Refining a minibinder against Immunity protein 53

The binder covers a surface of strands and loops on Immunity protein 53 from Actinomycetes. One part offers tryptophan, proline and other nonpolar side chains, while another is polar and rich in acidic groups.

Target sequence: MTSNGAEATEQGWDAPWYRVRTERFQASFLPSADEPLDAVCNVDVEVRLTADESRWSATVFTLAEVERLMEKDSRTGESLSGRYFWCSDGLIVRDAGIDNITNVLTGLLDCGDFTQVLQRLDDD

Starting minibinder, 87 residues: GRGFSVEAKVPDFEEAVELVKEALEEEGYDTKGLEFEDLSEEGYSEYPFNAKIRNKEGNLVASAAYKKSTQEIVIYLTESIEELKLQ

Here is the predicted structure of the unmutated complex.
């Protein structure tokens, strides 16, 4: 039941969600179909903090995925033919994978930036 | 189980249900009698779709949710859905 630090105490599929629980939060990821978890690079995440049950969200991209999306837009004409990228709750991480993103979330809590980086979800 | 997705811009629950049924039928599954359990309170913000899909016997055959980042409904199948497939 209990574990120390950043590592997940339990994780698994509750399809279509992949859920990860640590001591301080539960993260629910919605990865693309058939995407290997260690290659996840464009994912919706909801985080519920253990301390106060508050809920937070981000759309997590790798830098490489942002580049891929902008390149695609240059061919389709979208977003001024890829001259900009915009995502209101976007969070860019360097490396792909659910494990890396979970570590980033833990680090944001450790450094005190979590509530400034993720967007609070209101229940109303 | 395997997963696939269907493009959807901003569905309401009934629209999402119909899109999921259409996608399952394209995969060769009989969707008659499927029951969609609305779990939207466990999903994302304004236009959430989050459902468990069960056959007439109550067995879970699929799960689906709206993925905002890609504007699609992601659908995952269980082994039980194969009982609905025509050979």
């Amino acid at each position: 039941m209990t574990s120390n630090g950043a590592e997940a105490t339990e994780q698994g599929w509750d399809a279509p969600w992949y859920r990860v629980r640590t001591e301080r939060f539960q993260a629910s990821f919605l990865p693309s179909a058939d995407e290997p978890l260690d290659a996840v690079c464009n994912v919706d995440v909801e985080v519920r903090l253990t301390a106060d049950e508050s809920r937070w969200s981000a759309t997590v991209f790798t830098l490489a995925e942002v580049e891929r999306l902008m390149e695609k837009d240059s061919r389709t004409g979208e977003s001024l033919s890829g001259r900009y990228f915009w995502c209101s709750d976007g969070l860019i991480v360097r490396d792909a994978g659910i494990d890396n993103i979970t570590n980033v979330l833990t680090g944001l809590l450790d450094c005190g930036d979590f509530t400034q980086v993720l967007q609070r979800l209101d229940d109303d | 189980g395997r997963g696939f997705s269907v493009e959807a811009k901003v569905p309401d629950f009934e629209e999402a249900v119909e899109l999921v049924k259409e996608a399952l039928e394209e995969e060769g599954y009989d969707t008659k009698g499927l029951e969609f359990e609305d779990l939207s309170e466990e999903g994302y913000s304004e236009y959430p779709f989050n459902a468990k899909i069960r056959n007439k016997e109550g067995n879970l055959v699929a799960s689906a949710a709206y993925k905002k980042s890609t504007q699609e409904i992601v659908i995952y199948l269980t082994e039980s859905i194969e009982e609905l497939k025509l050979q």

The target's nonpolar part includes Trp13, Ala15, Pro16, Trp17 and Leu30. A loop runs on through Ser32, Ala33 and Glu35, and the polar part includes Asn42, Asp44, Thr59 and Asp89. All structures and binding outcomes here are computed rather than measured. Each variant is built from and compared with the baseline, the best design so far, and its replacements are kept only if it becomes the new baseline. Replacements always refer to the binder.

We begin with Asn50Glu/Lys67Ile/Ser69Arg. Asn50 hydrogen-bonds to target Trp17, Lys67 to the backbone of target Leu30 and Asn42, and Ser69 to target Asn42 and Asp44. The variant's predicted affinity is lower than the baseline's. No reliable complex emerges, so the loss of these hydrogen bonds is only a possible explanation.

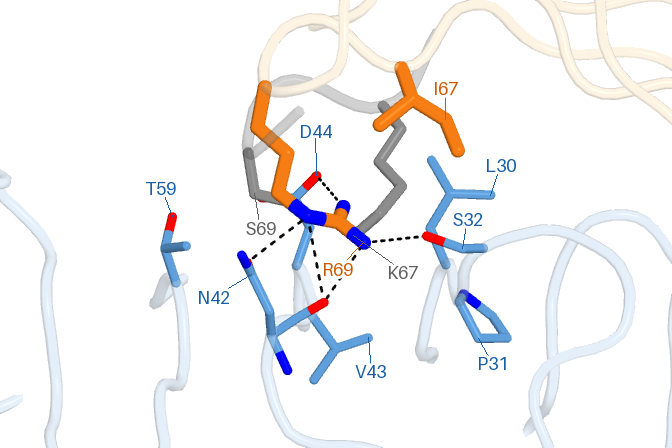
Ser69Arg and Lys67Ile near target Leu30, Asn42 and Asp44, with old side chains gray, new ones orange and target residues blue. Throughout, dashed lines are the polar contacts of just the one model drawn; the description keeps to bonds found in a majority of the models.

In Ser63Ala/Ser69Ala/Ser80Asp, Ser63 starts out bonded to the backbone of target Ala15 and Ser69 to target Asn42 and Asp44, while Ser80 has no lasting contact. Per the model, the change probably impairs recognition. Ala63 rests against target Ala15 and Pro16, and Ala69 against target Phe61. These small nonpolar contacts apparently do not repay the lost hydrogen bonds.

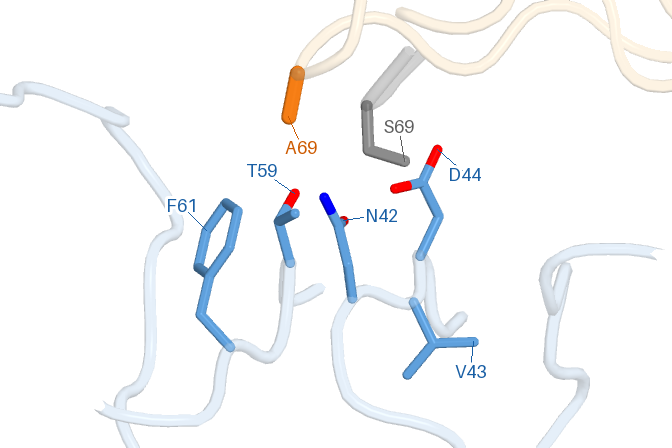
Ser69Ala with target Asn42, Asp44 and Phe61.

Ser5Asn/Gly43Leu/Tyr44Gly alters a strand and a loop. Ser5 has no regular partner, Gly43 grazes target Glu46 and Arg55, and Tyr44 lies against target Trp17 and Glu46. With these installed, the design is expected to bind better, and it becomes the baseline. Leu43 takes over the contact with target Trp17, and Asn5 bonds to the backbone of target Ala33. Binder Lys67 and Glu72 gain hydrogen bonds to target Ser32, and Lys67 a salt bridge to target Glu35. A better hold on that target loop may explain the gain, though no replacement can be credited alone.

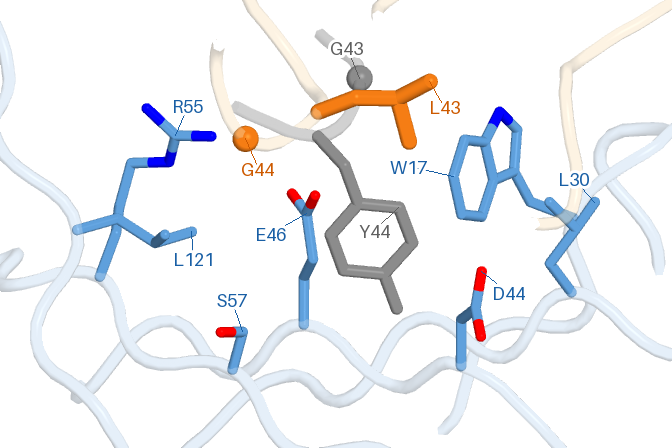
Tyr44Gly and Gly43Leu with target Trp17, Glu46 and Leu121.

Next comes Asn5Trp/Ala64Leu/Lys68Gln. Asn5 sits against target Ser32 and Ala33, Ala64 skims target Pro16, and Lys68 forms a salt bridge with target Asp89. The prediction is a large impairment. The binder cannot be placed with confidence; added bulk and lost charge are both plausible causes.

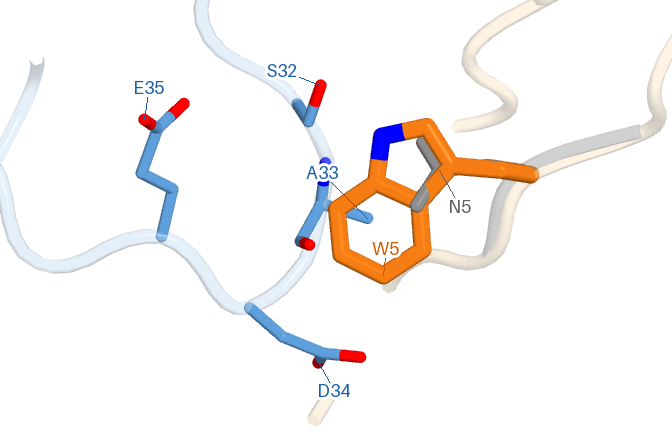
Asn5Trp, overlaid on the baseline pose, with target Ser32, Ala33 and Asp34.

Ala64Met changes only the alanine that skims target Pro16. It registers as a steep regression in predicted binding. Methionine makes hardly more contact, while binder Lys52 loses its bonds to target Asp14 and Ala15, and binder Asn50 its packing against target Trp17. Side chains alternate sides along a strand, so position 64 may point into the binder, where a poor fit could disturb the binding face.

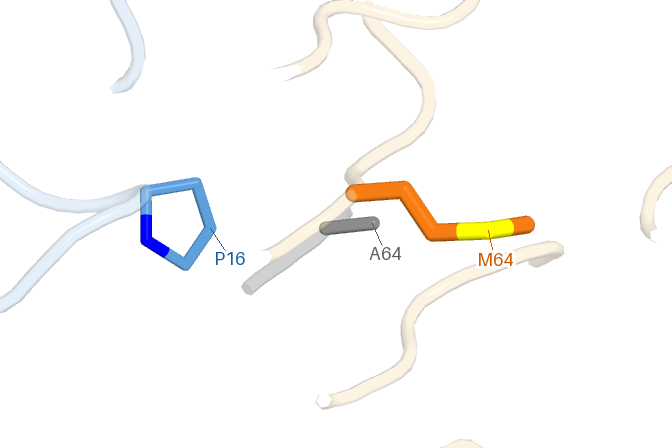
Ala64Met beside target Pro16.

Lys67Trp replaces a lysine that touches target Leu30, hydrogen-bonds to Ser32 and the Asn42 backbone, and pairs with Glu35. Modelled affinity falls far below the baseline's, and no dependable pose is found. This single replacement suggests that a rigid aromatic ring cannot stand in for lysine's slender chain and precisely placed amino group.

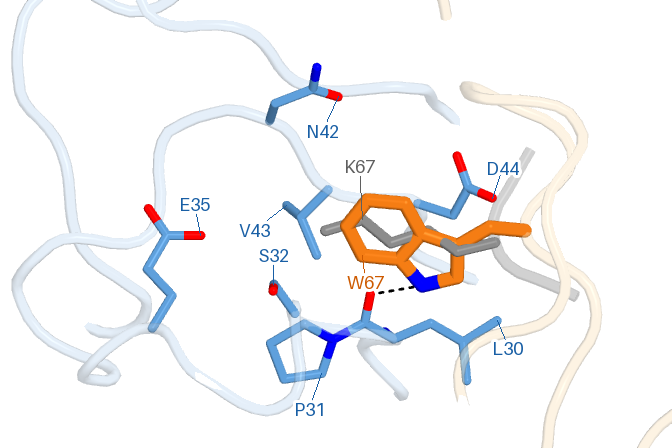
Lys67Trp among target Leu30, Ser32, Glu35 and Asn42.

Tyr76Arg replaces a ring that lies against target Trp13, Ala15, Pro16 and Ala33 and bonds to the Pro31 backbone. Per the model, it probably enhances recognition, and it joins the baseline. Arginine keeps those packing partners and bonds to the backbone of target Ser32 instead, while binder Tyr47 and Ala65 gain contact with target Trp17. Arginine's long side chain plausibly covers the nonpolar patch while bringing a hydrogen-bond donor to the loop.

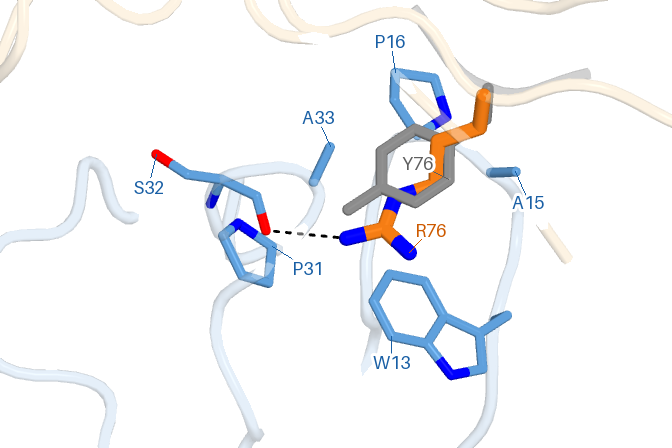
Tyr76Arg with target Trp13, Pro16, Pro31 and Ser32.

Consider Asn50Ser/Ala64Ser/Lys68Ala. Asn50 bonds to target Trp17, Ala64 lies near target Pro16, and the Lys68 side chain reaches target Thr59 and Asp89. With these installed, the design is predicted to be a far inferior binder. The pose shifts, Ser50 scarcely reaches the tryptophan, and Ala68 keeps only a bond from its backbone to target Asp44. The shorter side chains probably cannot span the gaps, though Ser64 may also contribute.

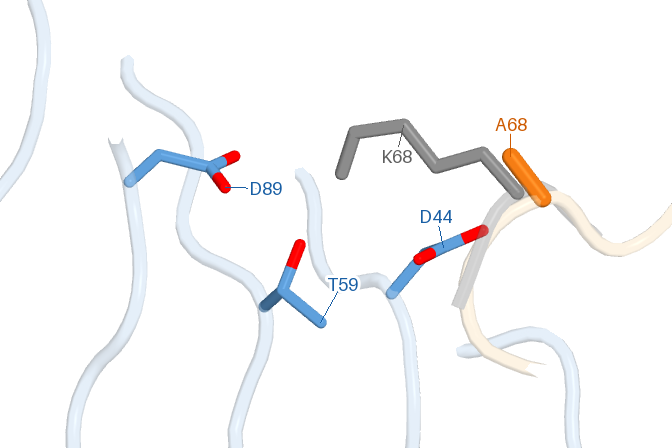
Lys68Ala with target Asp44, Thr59 and Asp89.

Asn5Tyr/Tyr47Trp/Asn50Ile acts where Asn5 bonds to target Ala33 and Asp34, Tyr47 leans on target Trp17 and Asp44, and Asn50 bonds to that same tryptophan. A severe impairment is the computed outcome. With no trustworthy pose, we can only suspect that greasier, larger residues substitute poorly for directed hydrogen bonds.

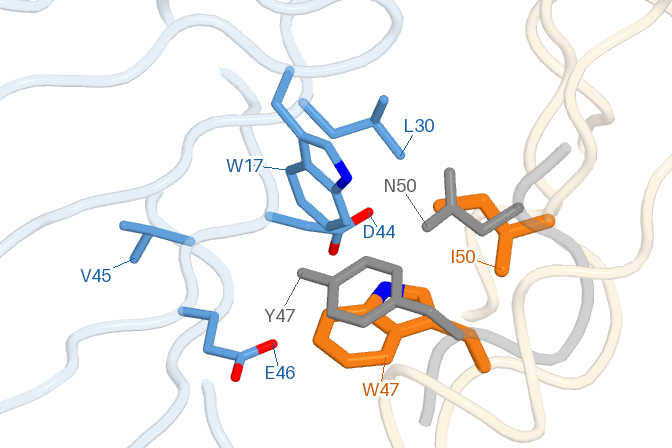
Tyr47Trp and Asn50Ile around target Trp17 and Asp44.

Asn5Ser/Ala51Ile/Arg76Phe changes Asn5 and Arg76, which bond to the backbone of target Ala33 and Ser32 respectively, and Ala51, which has no consistent contact. Predicted binding regresses sharply. Ser5 lets go of the target, Phe76 keeps the packing without the hydrogen bond, and binder Lys67 and Glu72 lose their bonds to target Ser32. A loosened hold on this loop is the likely cost.

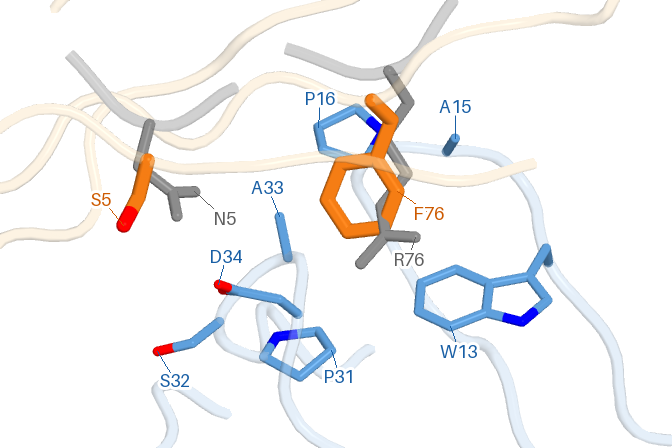
Arg76Phe and Asn5Ser with target Trp13, Ser32, Ala33 and Asp34.

In Tyr47Arg/Ser63Ala/Arg76Phe, the outgoing tyrosine touches target Trp17 and Asp44, while the serine and arginine bond to the target backbone at Ala15 and Ser32. Computed affinity is lower than the baseline's. Arg47 gains salt bridges to target Asp44 and Glu46, but Ala63 and Phe76 offer only packing. The new charge pairs seem not to offset the missing hydrogen bonds.

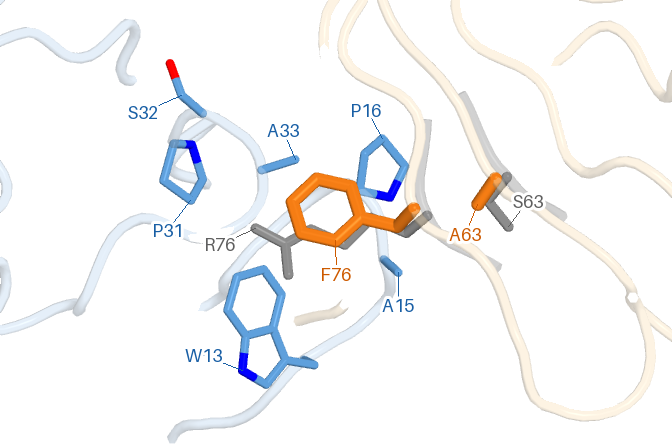
Arg76Phe and Ser63Ala with target Ala15, Pro16 and Ser32.

Tyr47Val/Ser69Val/Arg76Asn revisits the same tyrosine and arginine, along with the serine bonded to target Asn42 and Asp44. Per the model, recognition probably suffers greatly. Val47 still meets target Trp17, Val69 trades hydrogen bonds for packing, and Asn76 touches only target Ala15. Lost hydrogen bonds at 69 and lost reach at 76 could both matter.

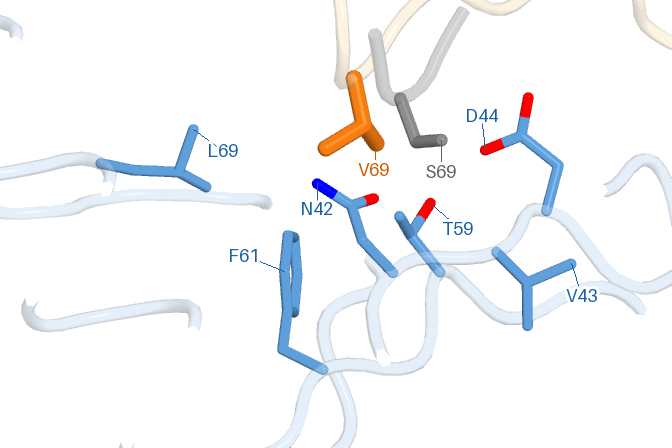
Ser69Val with target Asn42, Asp44, Thr59 and Phe61.

Asn5Asp/Ser63Asn/Lys67Arg changes three strand residues: Asn5 bonds to target Ala33 and Asp34, Ser63 to target Ala15, and Lys67 to target Leu30, Ser32, Glu35 and Asn42. With these installed, much weaker binding is expected. Asp5 disengages, perhaps repelled by target Asp34, while Asn63 and Arg67 merely rest against target Pro16 and Asp44 respectively. Similar chemistry, it seems, need not preserve hydrogen-bond geometry.

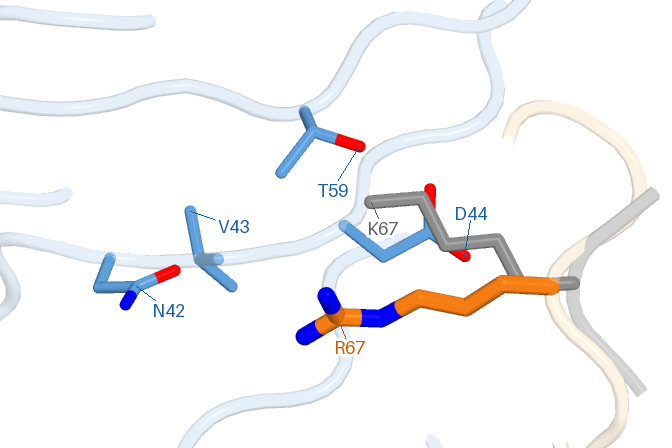
Lys67Arg with target Asn42 and Asp44, the baseline overlaid on the variant's pose.

In Ser69Lys/Val74His/Arg76Met, Ser69 begins bonded to target Asn42 and Asp44, Val74 nestles against target Leu30, Ser32 and Ala33, and Arg76 stretches from target Trp13 to the Ser32 backbone. The forecast is a major impairment. The complex is too uncertain to show new contacts, but lysine and histidine may crowd sites suited to small residues, and methionine cannot donate arginine's hydrogen bond.

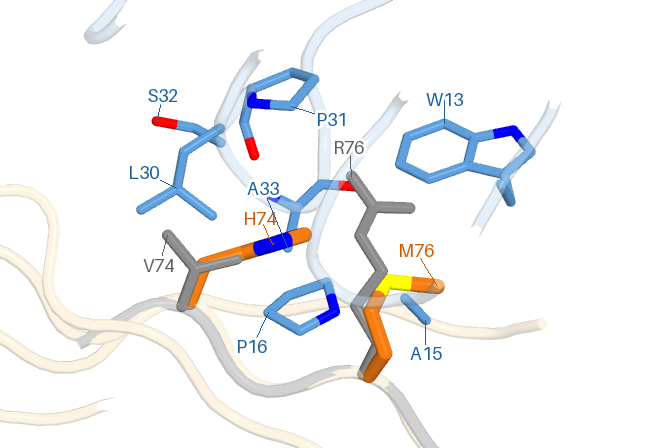
Arg76Met and Val74His, overlaid on the baseline pose, with target Trp13, Leu30, Ser32 and Ala33.

Lys52Tyr replaces a strand lysine that pairs with target Asp14 and bonds to the Ala15 backbone. Predicted binding shows a large regression from the baseline. Tyrosine only brushes target Ala15, Pro16 and Ala33, and binder Asn50 loses target Trp17. The lysine's charged tip probably anchors this side of the interface.

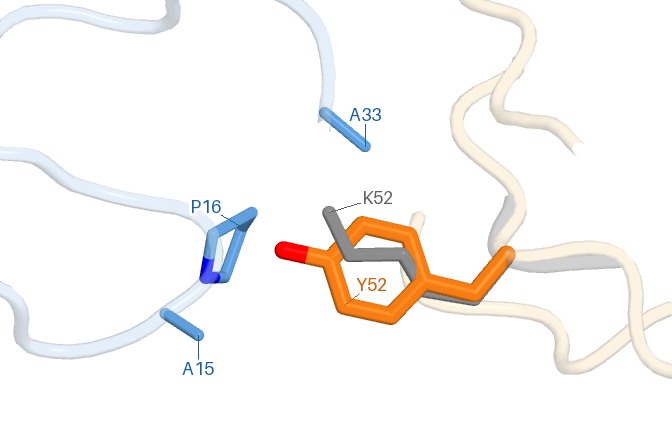
Lys52Tyr with target Ala15, Pro16 and Ala33, the baseline overlaid on the variant's pose.

Next is Phe4Gln/Glu42Tyr/Ala65Trp. Phe4 and Glu42 make glancing contact with target Ala33 and Arg55 respectively, while Ala65 sits against target Trp17 and Leu30. The variant's modelled affinity is far lower than the baseline's. No credible pose is available to explain it, though tryptophan may simply not fit where a methyl group already meets the target.

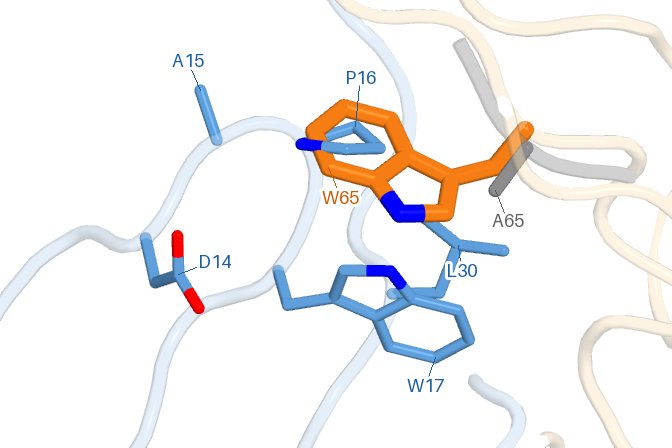
Ala65Trp, overlaid on the baseline pose, with target Pro16, Trp17 and Leu30.

Lys52Ile/Lys68Asn/Ser69Arg changes the lysines paired with target Asp14 and Asp89, and the loop serine bonded to target Asn42 and Asp44. Per the model, recognition is probably severely impaired. The binder's placement is unreliable, so the cause stays open; removing two salt bridges and enlarging position 69 could each contribute.

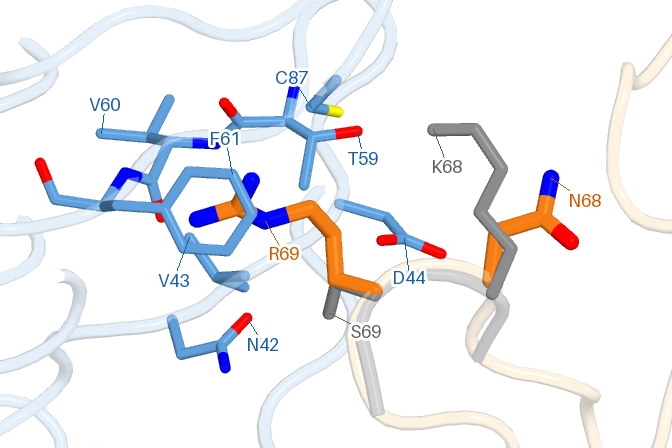
Ser69Arg and Lys68Asn, overlaid on the baseline pose, with target Asn42, Asp44, Thr59 and Phe61.

The best design overall carries Ser5Asn/Gly43Leu/Tyr44Gly/Tyr76Arg. It is predicted to bind far better than the starting design, and its interface is modelled with confidence.

Final sequence: GRGFNVEAKVPDFEEAVELVKEALEEEGYDTKGLEFEDLSEELGSEYPFNAKIRNKEGNLVASAAYKKSTQEIVIRLTESIEELKLQ

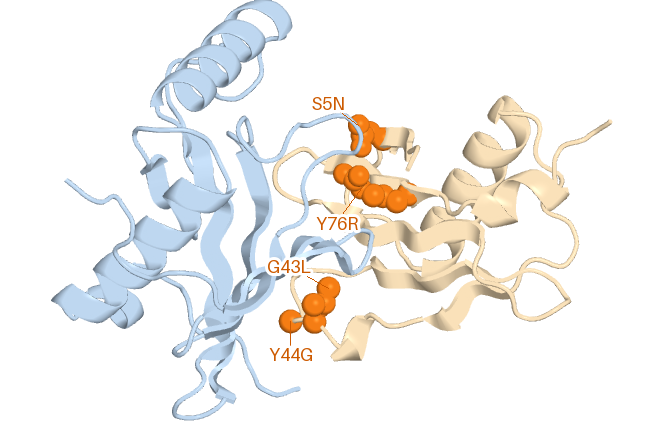
The whole final complex, with the target pale blue, the binder pale orange and the side chains that differ from the start as orange spheres.

Against this target, the predictions favor a binder that combines modest nonpolar packing with well-placed polar groups. Binder Leu43, Tyr47, Asn50 and the small Ala65 gather around target Trp17, with glycine at 44 in the adjoining loop. The target loop from Leu30 to Glu35 is held by binder Asn5, Lys67, Glu72 and the compact Val74, together with Arg76, which supplies both broad packing and a hydrogen-bond donor. Lysines at binder positions 52 and 68 meet target Asp14 and Asp89, while small hydroxyl side chains suit position 63, beside target Ala15, and position 69, beside target Asn42 and Asp44.

The predictions disfavor bulk at binder positions 64, 65 and 69, aromatic rings in place of Lys52 or Lys67, and trading hydrogen bonds for packing alone. Single replacements support these preferences at positions 52, 64, 67 and 76; elsewhere they rest on combined changes and are less certain.